# Binder mutations at the surface of a PqqD family protein

The target was a PqqD family protein from the TACK group.

Target sequence: MESGEVPGPRWNEVYRKKGVEVGVDKGDFIIAVDEERAYALAPAVYYVWSMCDGETSIGKIVENIAQNIEEEIDINTLYNAVVDIIDKLVEVSLLEKVS

Starting binder: ILEMFQPQATYFAKAFHIIRQAVETGEGDPEEILALAEKVIPELEDFIEEVRQAVKEEGEPESVEVYIFQLFLKHILSYLKAAKEYLKEVIANN

In silico complex, binder last:
């Protein structure tokens, strides 16, 4: 991918995961935000969450996924999906923006 | 397509959680955790292939979630294989 052709303005944003993994229920990973709040993350959502380590940008997450999928996928579609997942996780305090 | 795999996804996610928690905390009986890893690894290899075939037969799945799920299963497998070798060393050094 050439410089200046990124899918969107949040390509370089970095997020860090929060919460404690407490278990699995019905195929979902259960992450506790605090003593009273826990959320169920489907495997794909959980995997994105797990990659948010405070150093890896959205762009790197998207690139890592795209490089490891056998089929060619529209990079803009993948970027938008990752951004949507991240926004939902921020809404429930499972991610925080670092930069 | 993902809902058809919910029971298997639950099984492998639970195994992954149990083994990773045990490895990260050092708690639990390493021989029991090793036995679990040894049981699950070939089952997960078979499941990964089963999912791959189902996705291929579906044609052009529209959901990015399906592709990320496949990648996550491969991630779990890689982790379990590394955890197995680590646990063998822990047991051997005890």
């Amino acid at each position: 991918m050439e410089s200046g052709e990124v899918p969107g303005p949040r390509w370089n944003e970095v997020y860090r995961k929060k919460g404690v993994e407490v278990g699995v229920d019905k195929g979902d990973f259960i992450i506790a935000v605090d003593e009273e709040r826990a959320y169920a993350l489907a495997p794909a959502v959980y995997y994105v969450w797990s990659m948010c380590d405070g150093e890896t940008s959205i762009g790197k997450i998207v690139e890592n996924i795209a490089q490891n999928i056998e089929e060619e996928i529209d990079i803009n579609t993948l970027y938008n999906a990752v951004v949507d997942i991240i926004d939902k996780l921020v809404e429930v305090s499972l991610l925080e923006k670092v930069s | 397509i993902l809902e058809m795999f919910q029971p298997q996804a639950t099984y492998f996610a639970k195994a992954f959680h149990i083994i990773r928690q045990a490895v990260e905390t050092g708690e639990g009986d390493p021989e029991e955790i090793l036995a679990l890893a040894e049981k699950v690894i070939p089952e997960l290899e078979d499941f990964i292939e089963e999912v791959r075939q189902a996705v291929k037969e579906e044609g052009e799945p529209e959901s990015v979630e399906v592709y990320i799920f496949q990648l996550f299963l491969k991630h779990i497998l890689s982790y379990l294989k590394a955890a197995k070798e680590y646990l063998k060393e822990v047991i051997a050094n005890n």

All structures were generated by a model, and all effects on binding were predicted from them rather than measured.

## The rim and the aromatic centre

Round 1 tried R20M+Y67L, and the variant was predicted to engage the target far more strongly than the start. Binder R20 had formed a salt bridge with target E21 and a hydrogen bond with target Y46, whereas M20 only grazed them. Binder L67 kept tyrosine's contact with target I69 and exchanged target E71 for I73. That more hydrophobic pairing may have helped, though neither mutation was tested alone. The variant became the running best.

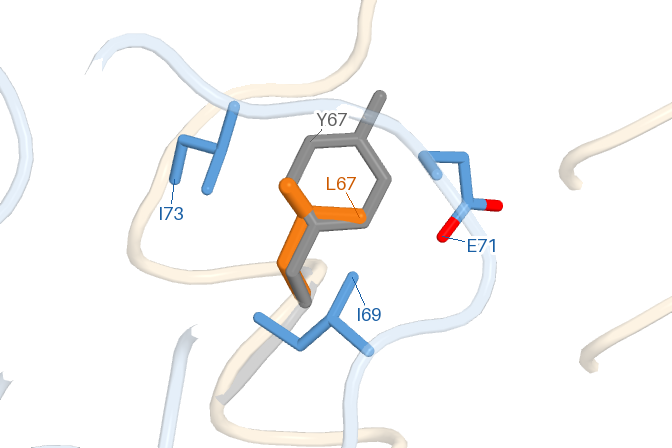
Y67L beside target I69, E71 and I73, with the old side chain gray, the new one orange and target residues blue. Throughout, dashed lines are the polar contacts of just the one model drawn; the text follows the consensus of the predictions, so the two can differ.

In round 2, H17I+M20A+L71H made the binder much worse at holding the target, according to the prediction. Binder position 17 moved from target E21, V22 and G23 to F29, A20 made no lasting contact, and binder F16 lost target F29 and Y46. Binder H71 hydrogen-bonded to target Y47 and the N64 backbone, but these bonds apparently could not offset the other changes.

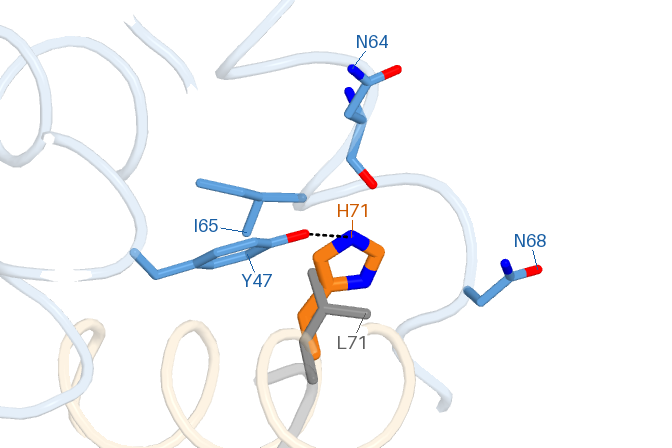
L71H with target Y47, N64, I65 and N68.

Round 3, Q6R+E62P+F72N, was computed to enhance affinity. Binder R6 added a hydrogen bond to the backbone of target K26, and P62, in a loop, gained contact with target E71. Binder N72 kept only target Y47, giving up F29, P43 and Y46. Elsewhere, binder R52, H75 and I76 picked up target E70, S50 and F29 respectively, perhaps compensating for the lost ring. All three mutations were carried forward.

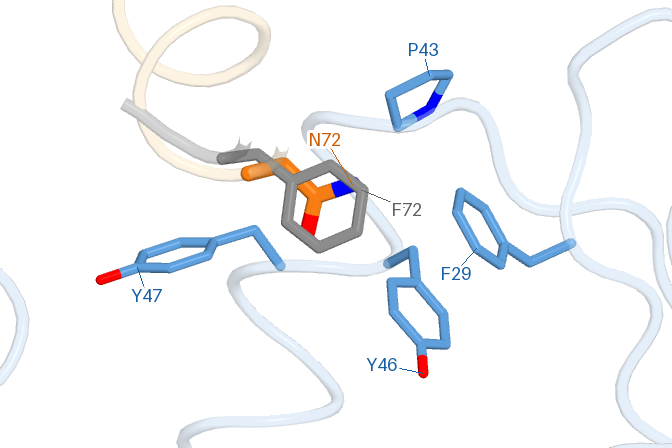
F72N with target F29, P43, Y46 and Y47.

## The target's helical face and neighbouring strands

With K14L+I68E+L71A in round 4, predicted affinity fell steeply. Binder K14 had rested on target V24, while binder I68 and L71 covered target Y47 and I65. The variant could not be placed reliably, so its contacts are unknown. Adding a charge to that hydrophobic patch while removing bulk was a plausible cause.

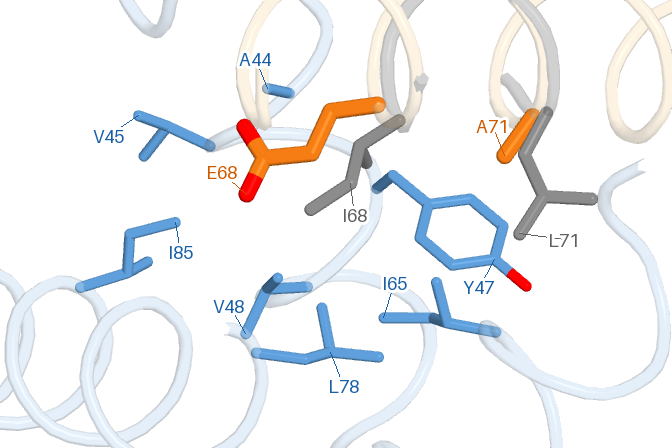
I68E+L71A laid onto the earlier pose, near target A44, Y47, V48 and I65.

Round 5's A13V variant engaged the target far less strongly than the running best in the model. Binder A13 had sat against target V24 and F29, and valine left no trustworthy pose. Its branching close to the backbone may have suited neither this contact nor the binder's first helix.

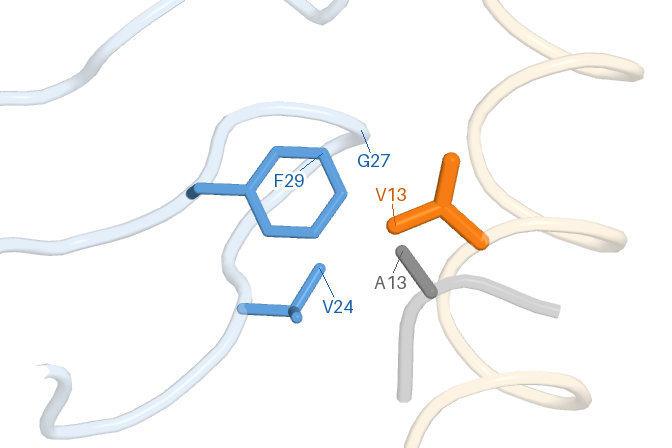
A13V with target V24, G27 and F29.

According to the prediction for round 6, H75Y greatly weakened the binder's hold. Binder H75 had touched target Y47 and hydrogen-bonded to target S50. Tyrosine lay against target P43, A44 and Y47 without that bond, suggesting that the larger ring fitted less well despite its new neighbours.

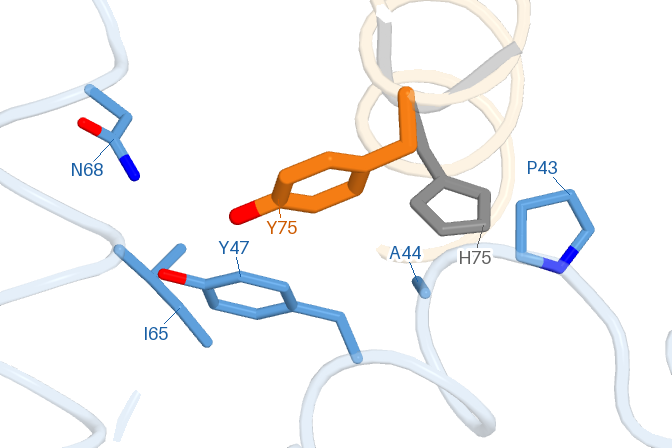
H75Y near target P43, A44 and Y47, with the old binder laid onto the new pose.

Round 7, I68Y+L71Y, was modelled as a strongly affinity-reducing change. The original aliphatic side chains had shared target Y47 and I65, and no dependable complex emerged with the tyrosines. Two bulky, polar-tipped rings were probably more than the patch could accommodate.

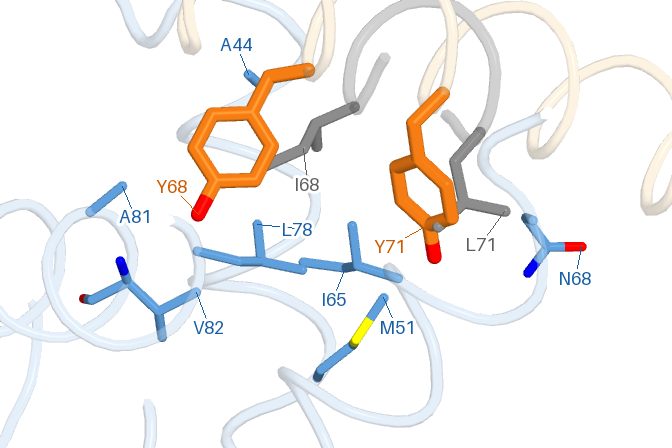
I68Y+L71Y with target A44, M51, I65 and L78.

Predicted affinity dropped sharply for T10L+R52K in round 8. Binder K52 preserved arginine's salt bridge with target E70. Binder L10 touched target G27 but lacked the hydrogen bond that threonine had made to its backbone. Losing that bond was the more visible change, although the two mutations were not separated.

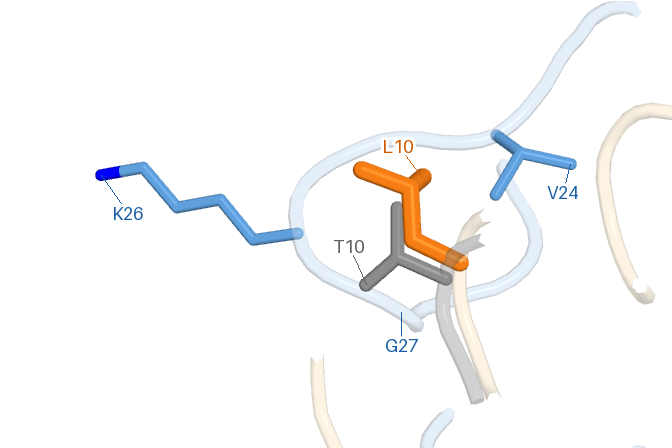
T10L with target V24, K26 and G27.

In round 9, the I68L variant was predicted to engage the target more strongly than the running best. Leucine met the same target residues as isoleucine: A44, Y47 and I65. Binder N72 gained target P43, while binder H75 lost its bond to target S50. The contacts did not clearly explain the gain, which may reflect leucine's shape or its greater preference for helices. I68L was carried forward.

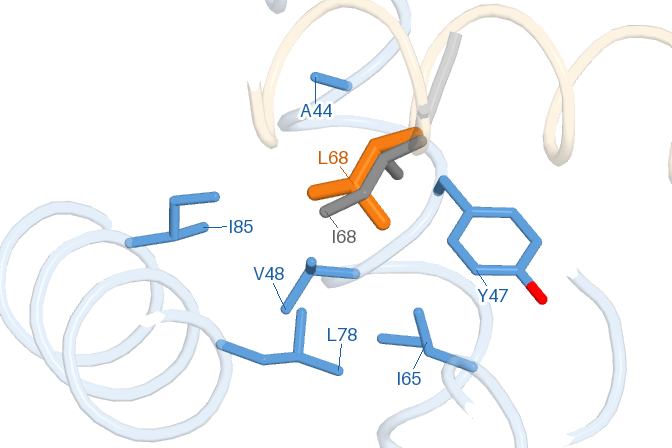
I68L with target A44, Y47, V48 and I65.

Round 10's L68E+L71I left the binder much poorer at holding the target, by the prediction. The two leucines had together covered target A44, Y47, I65, N68 and I69, and the variant had no reliable placement. As in round 4, the cost of burying a glutamate may have contributed.

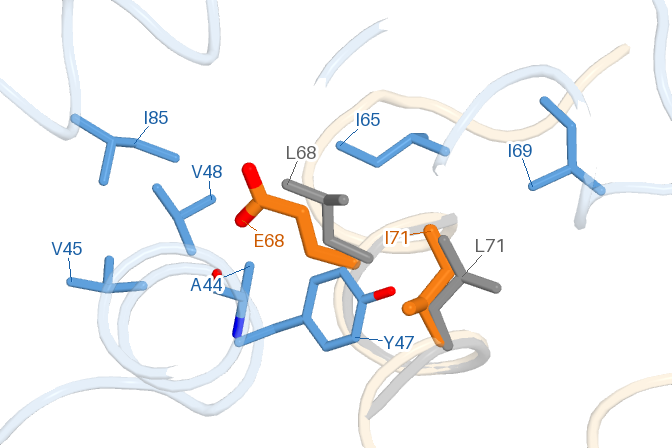
L68E+L71I laid onto the earlier pose, near target A44, Y47, I65 and I69.

R52E+L71Y+I76P, in round 11, was computed to reduce affinity severely. With no credible pose, only the old contacts offered clues. Binder E52 could repel target E70, arginine's former partner, and binder Y71 could crowd leucine's site. Proline could distort the binder's third helix where I76 had met target F29.

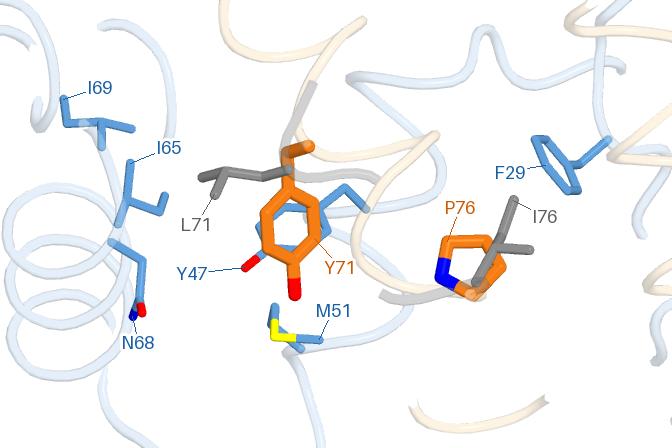
L71Y+I76P laid onto the earlier pose, near target F29, Y47, I65 and I69.

In round 12, predicted affinity went far down with L68V+L71G. The model could not settle on a bound arrangement. Both mutations shortened side chains that had covered target Y47 and I65, and glycine may also have loosened the helix.

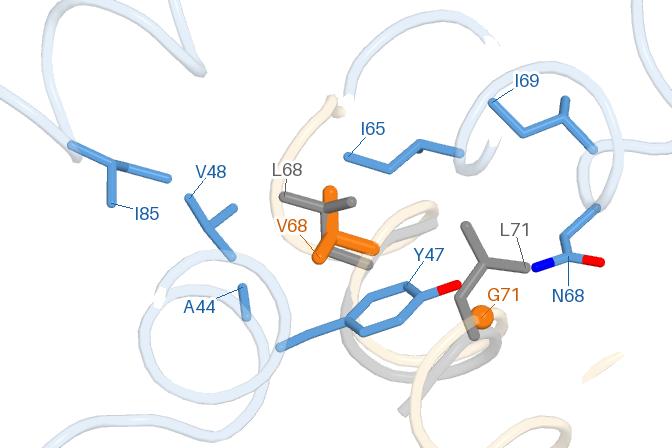
L68V+L71G with target A44, Y47, I65, N68 and I69.

## The acidic loop and the surface around target F29

The P62K+L68V+I76E variant of round 13 was predicted to bind less strongly than the running best. Binder K62 gained a salt bridge with target E71, and binder V68 retained leucine's partners, but binder E76 scarcely reached target F29. Thinner hydrophobic packing seemed to outweigh the new charge pair.

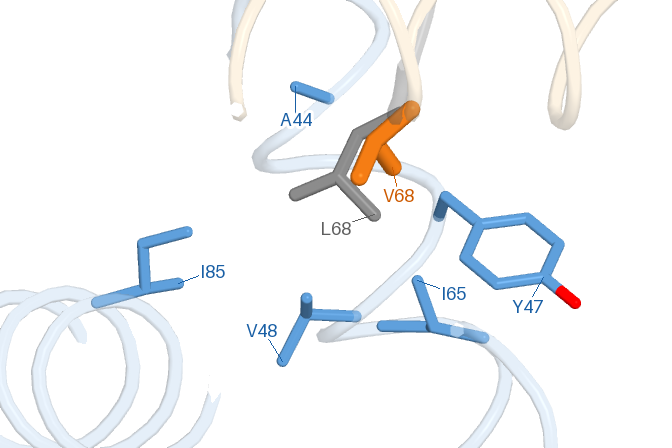
L68V with target A44, Y47, V48 and I65.

According to the prediction, round 14's A13M+N72M+K74Y made the binder worse at holding the target. Binder M13 extended beyond target V24 and F29 to G27, D28 and P43. Binder M72 exchanged target Y47 for F29, which binder I76 lost, and Y74 dropped lysine's faint contact with target N68. Methionine could thus be accommodated at position 13, so size alone probably did not explain the valine result.

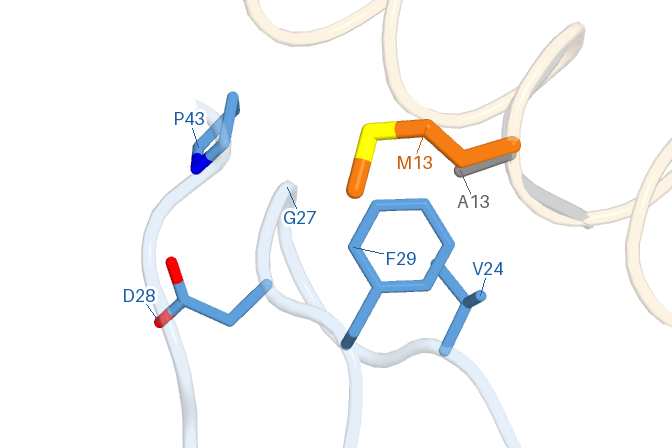
A13M with target V24, G27, D28, F29 and P43.

Round 15, R52F+L71R, was a strongly affinity-reducing change in the model. Binder F52 lost the salt bridge to target E70. Binder R71 hydrogen-bonded to the backbone of target N64 and I65 but gave up Y47, N68 and I69. The pose shifted and binder P62 left target E71, so both the hydrophobic patch and the acidic loop appeared less well held.

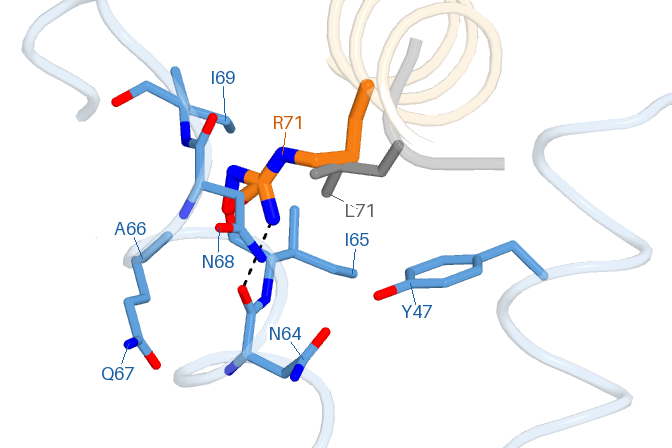
L71R with target Y47, N64, I65, N68 and I69.

Predicted affinity fell a long way with L67Q+N72M+I76F in round 16. Binder Q67 kept target I69 but lost E71, while binder M72 and F76 kept their predecessors' partners. Binder R52 lost its salt bridge and binder V64 left target A81, hinting that the fit had changed beyond the mutated sites.

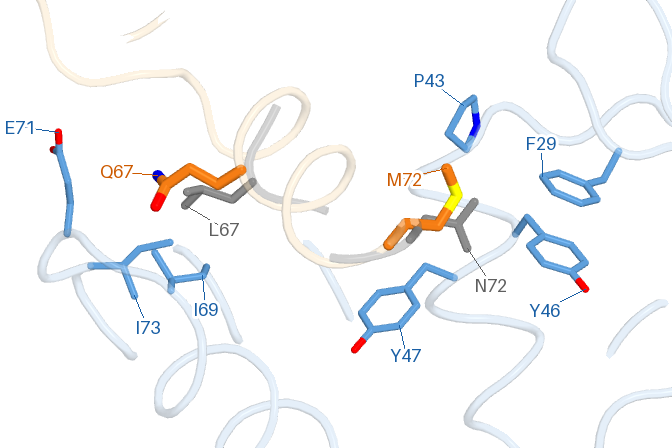
L67Q+N72M with target P43, Y47, I69 and E71.

## The beginning of the binder's third helix

Round 17's E65A variant was predicted to engage the target about as strongly as the running best. Both side chains only brushed target A44, so there was probably little to gain or lose. The mutation was not kept.

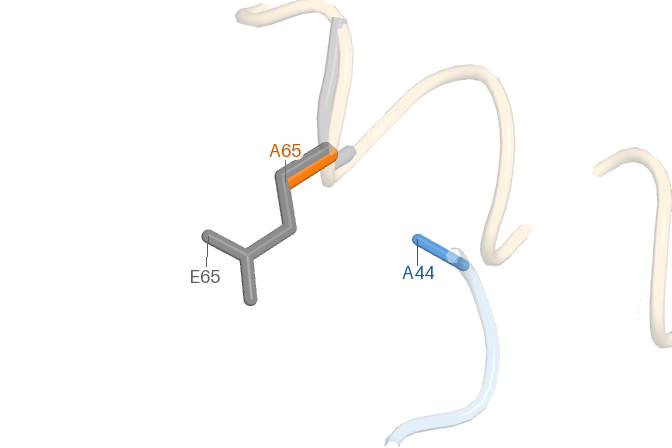
E65A beside target A44.

In round 18, F69Q made the binder's predicted hold neither appreciably better nor worse. Glutamine rested on target P43 as phenylalanine had, suggesting that no ring was needed. Binder M20 gained target E21, and binder N72 lost target P43. The running best was unchanged.

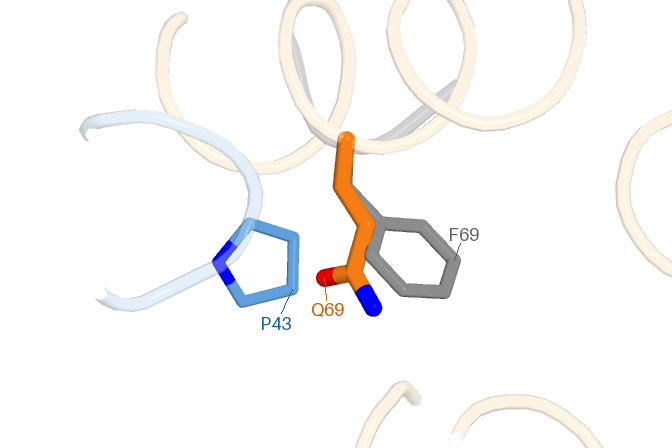
F69Q beside target P43.

Round 19, A13E+Q21I+V64A, was computed to reduce affinity greatly. Binder A13 had met target V24 and F29, binder Q21 had grazed target E21, and binder V64 had touched target A81. The variant's placement was uncertain, but a charge against the hydrophobic strands and reduced packing at position 64 were both possible causes.

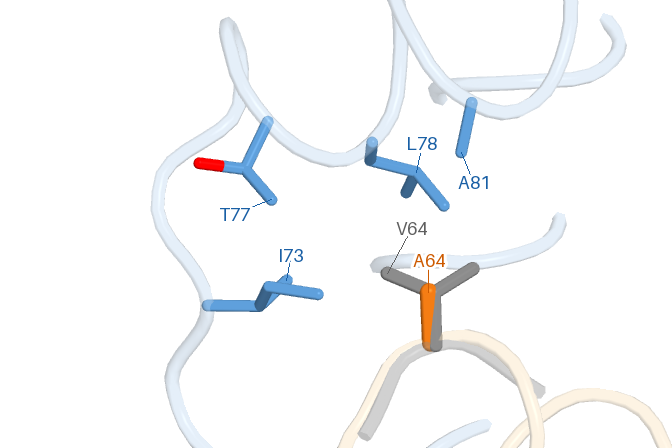
V64A laid onto the earlier pose, near target I73, T77, L78 and A81.

## The whole interface

The best design came from round 9 and carried Q6R+R20M+E62P+Y67L+I68L+F72N. It was predicted to bind far better than the start, with a confidently modelled interface.

Final binder: ILEMFRPQATYFAKAFHIIMQAVETGEGDPEEILALAEKVIPELEDFIEEVRQAVKEEGEPPSVEVLLFQLNLKHILSYLKAAKEYLKEVIANN

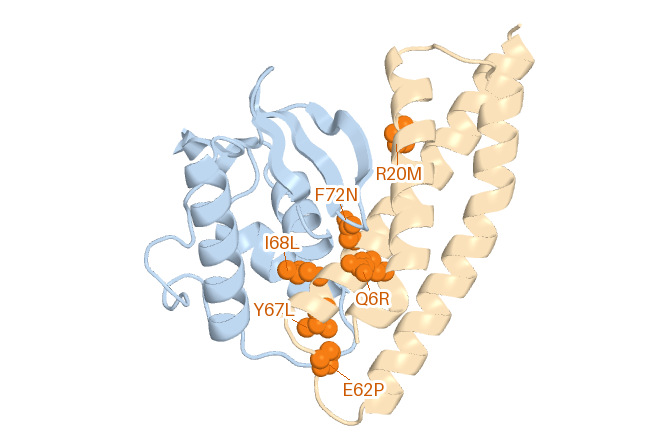
The final complex, with the target pale blue, the binder pale orange and side chains that differ from the start as orange spheres.

The predictions favor leucines at binder positions 68 and 71, covering the patch around target Y47 and I65. Leucine beat isoleucine directly at 68. Every replacement of L71 fared much worse, though always alongside other mutations. Binder L67 against target I69 and binder I76 against target F29 extend this hydrophobic surface, and histidine is preferred to tyrosine at binder position 75.

On the binder's first helix, the predictions favor alanine at 13 against target V24 and F29 and, less certainly, threonine at 10 to bond with the target G27 backbone. The best design also sets binder F16 against target F29 and Y46, and a positive charge at binder position 52 opposite target E70. Binder positions 65 and 69 appear more tolerant.

The changes to avoid, judging mostly from combined mutations, are charged, aromatic or very small side chains at binder positions 68 and 71, valine or glutamate at 13, and proline or glutamate at 76. In these models, a new hydrogen bond or salt bridge did not rescue variants that gave up either central leucine.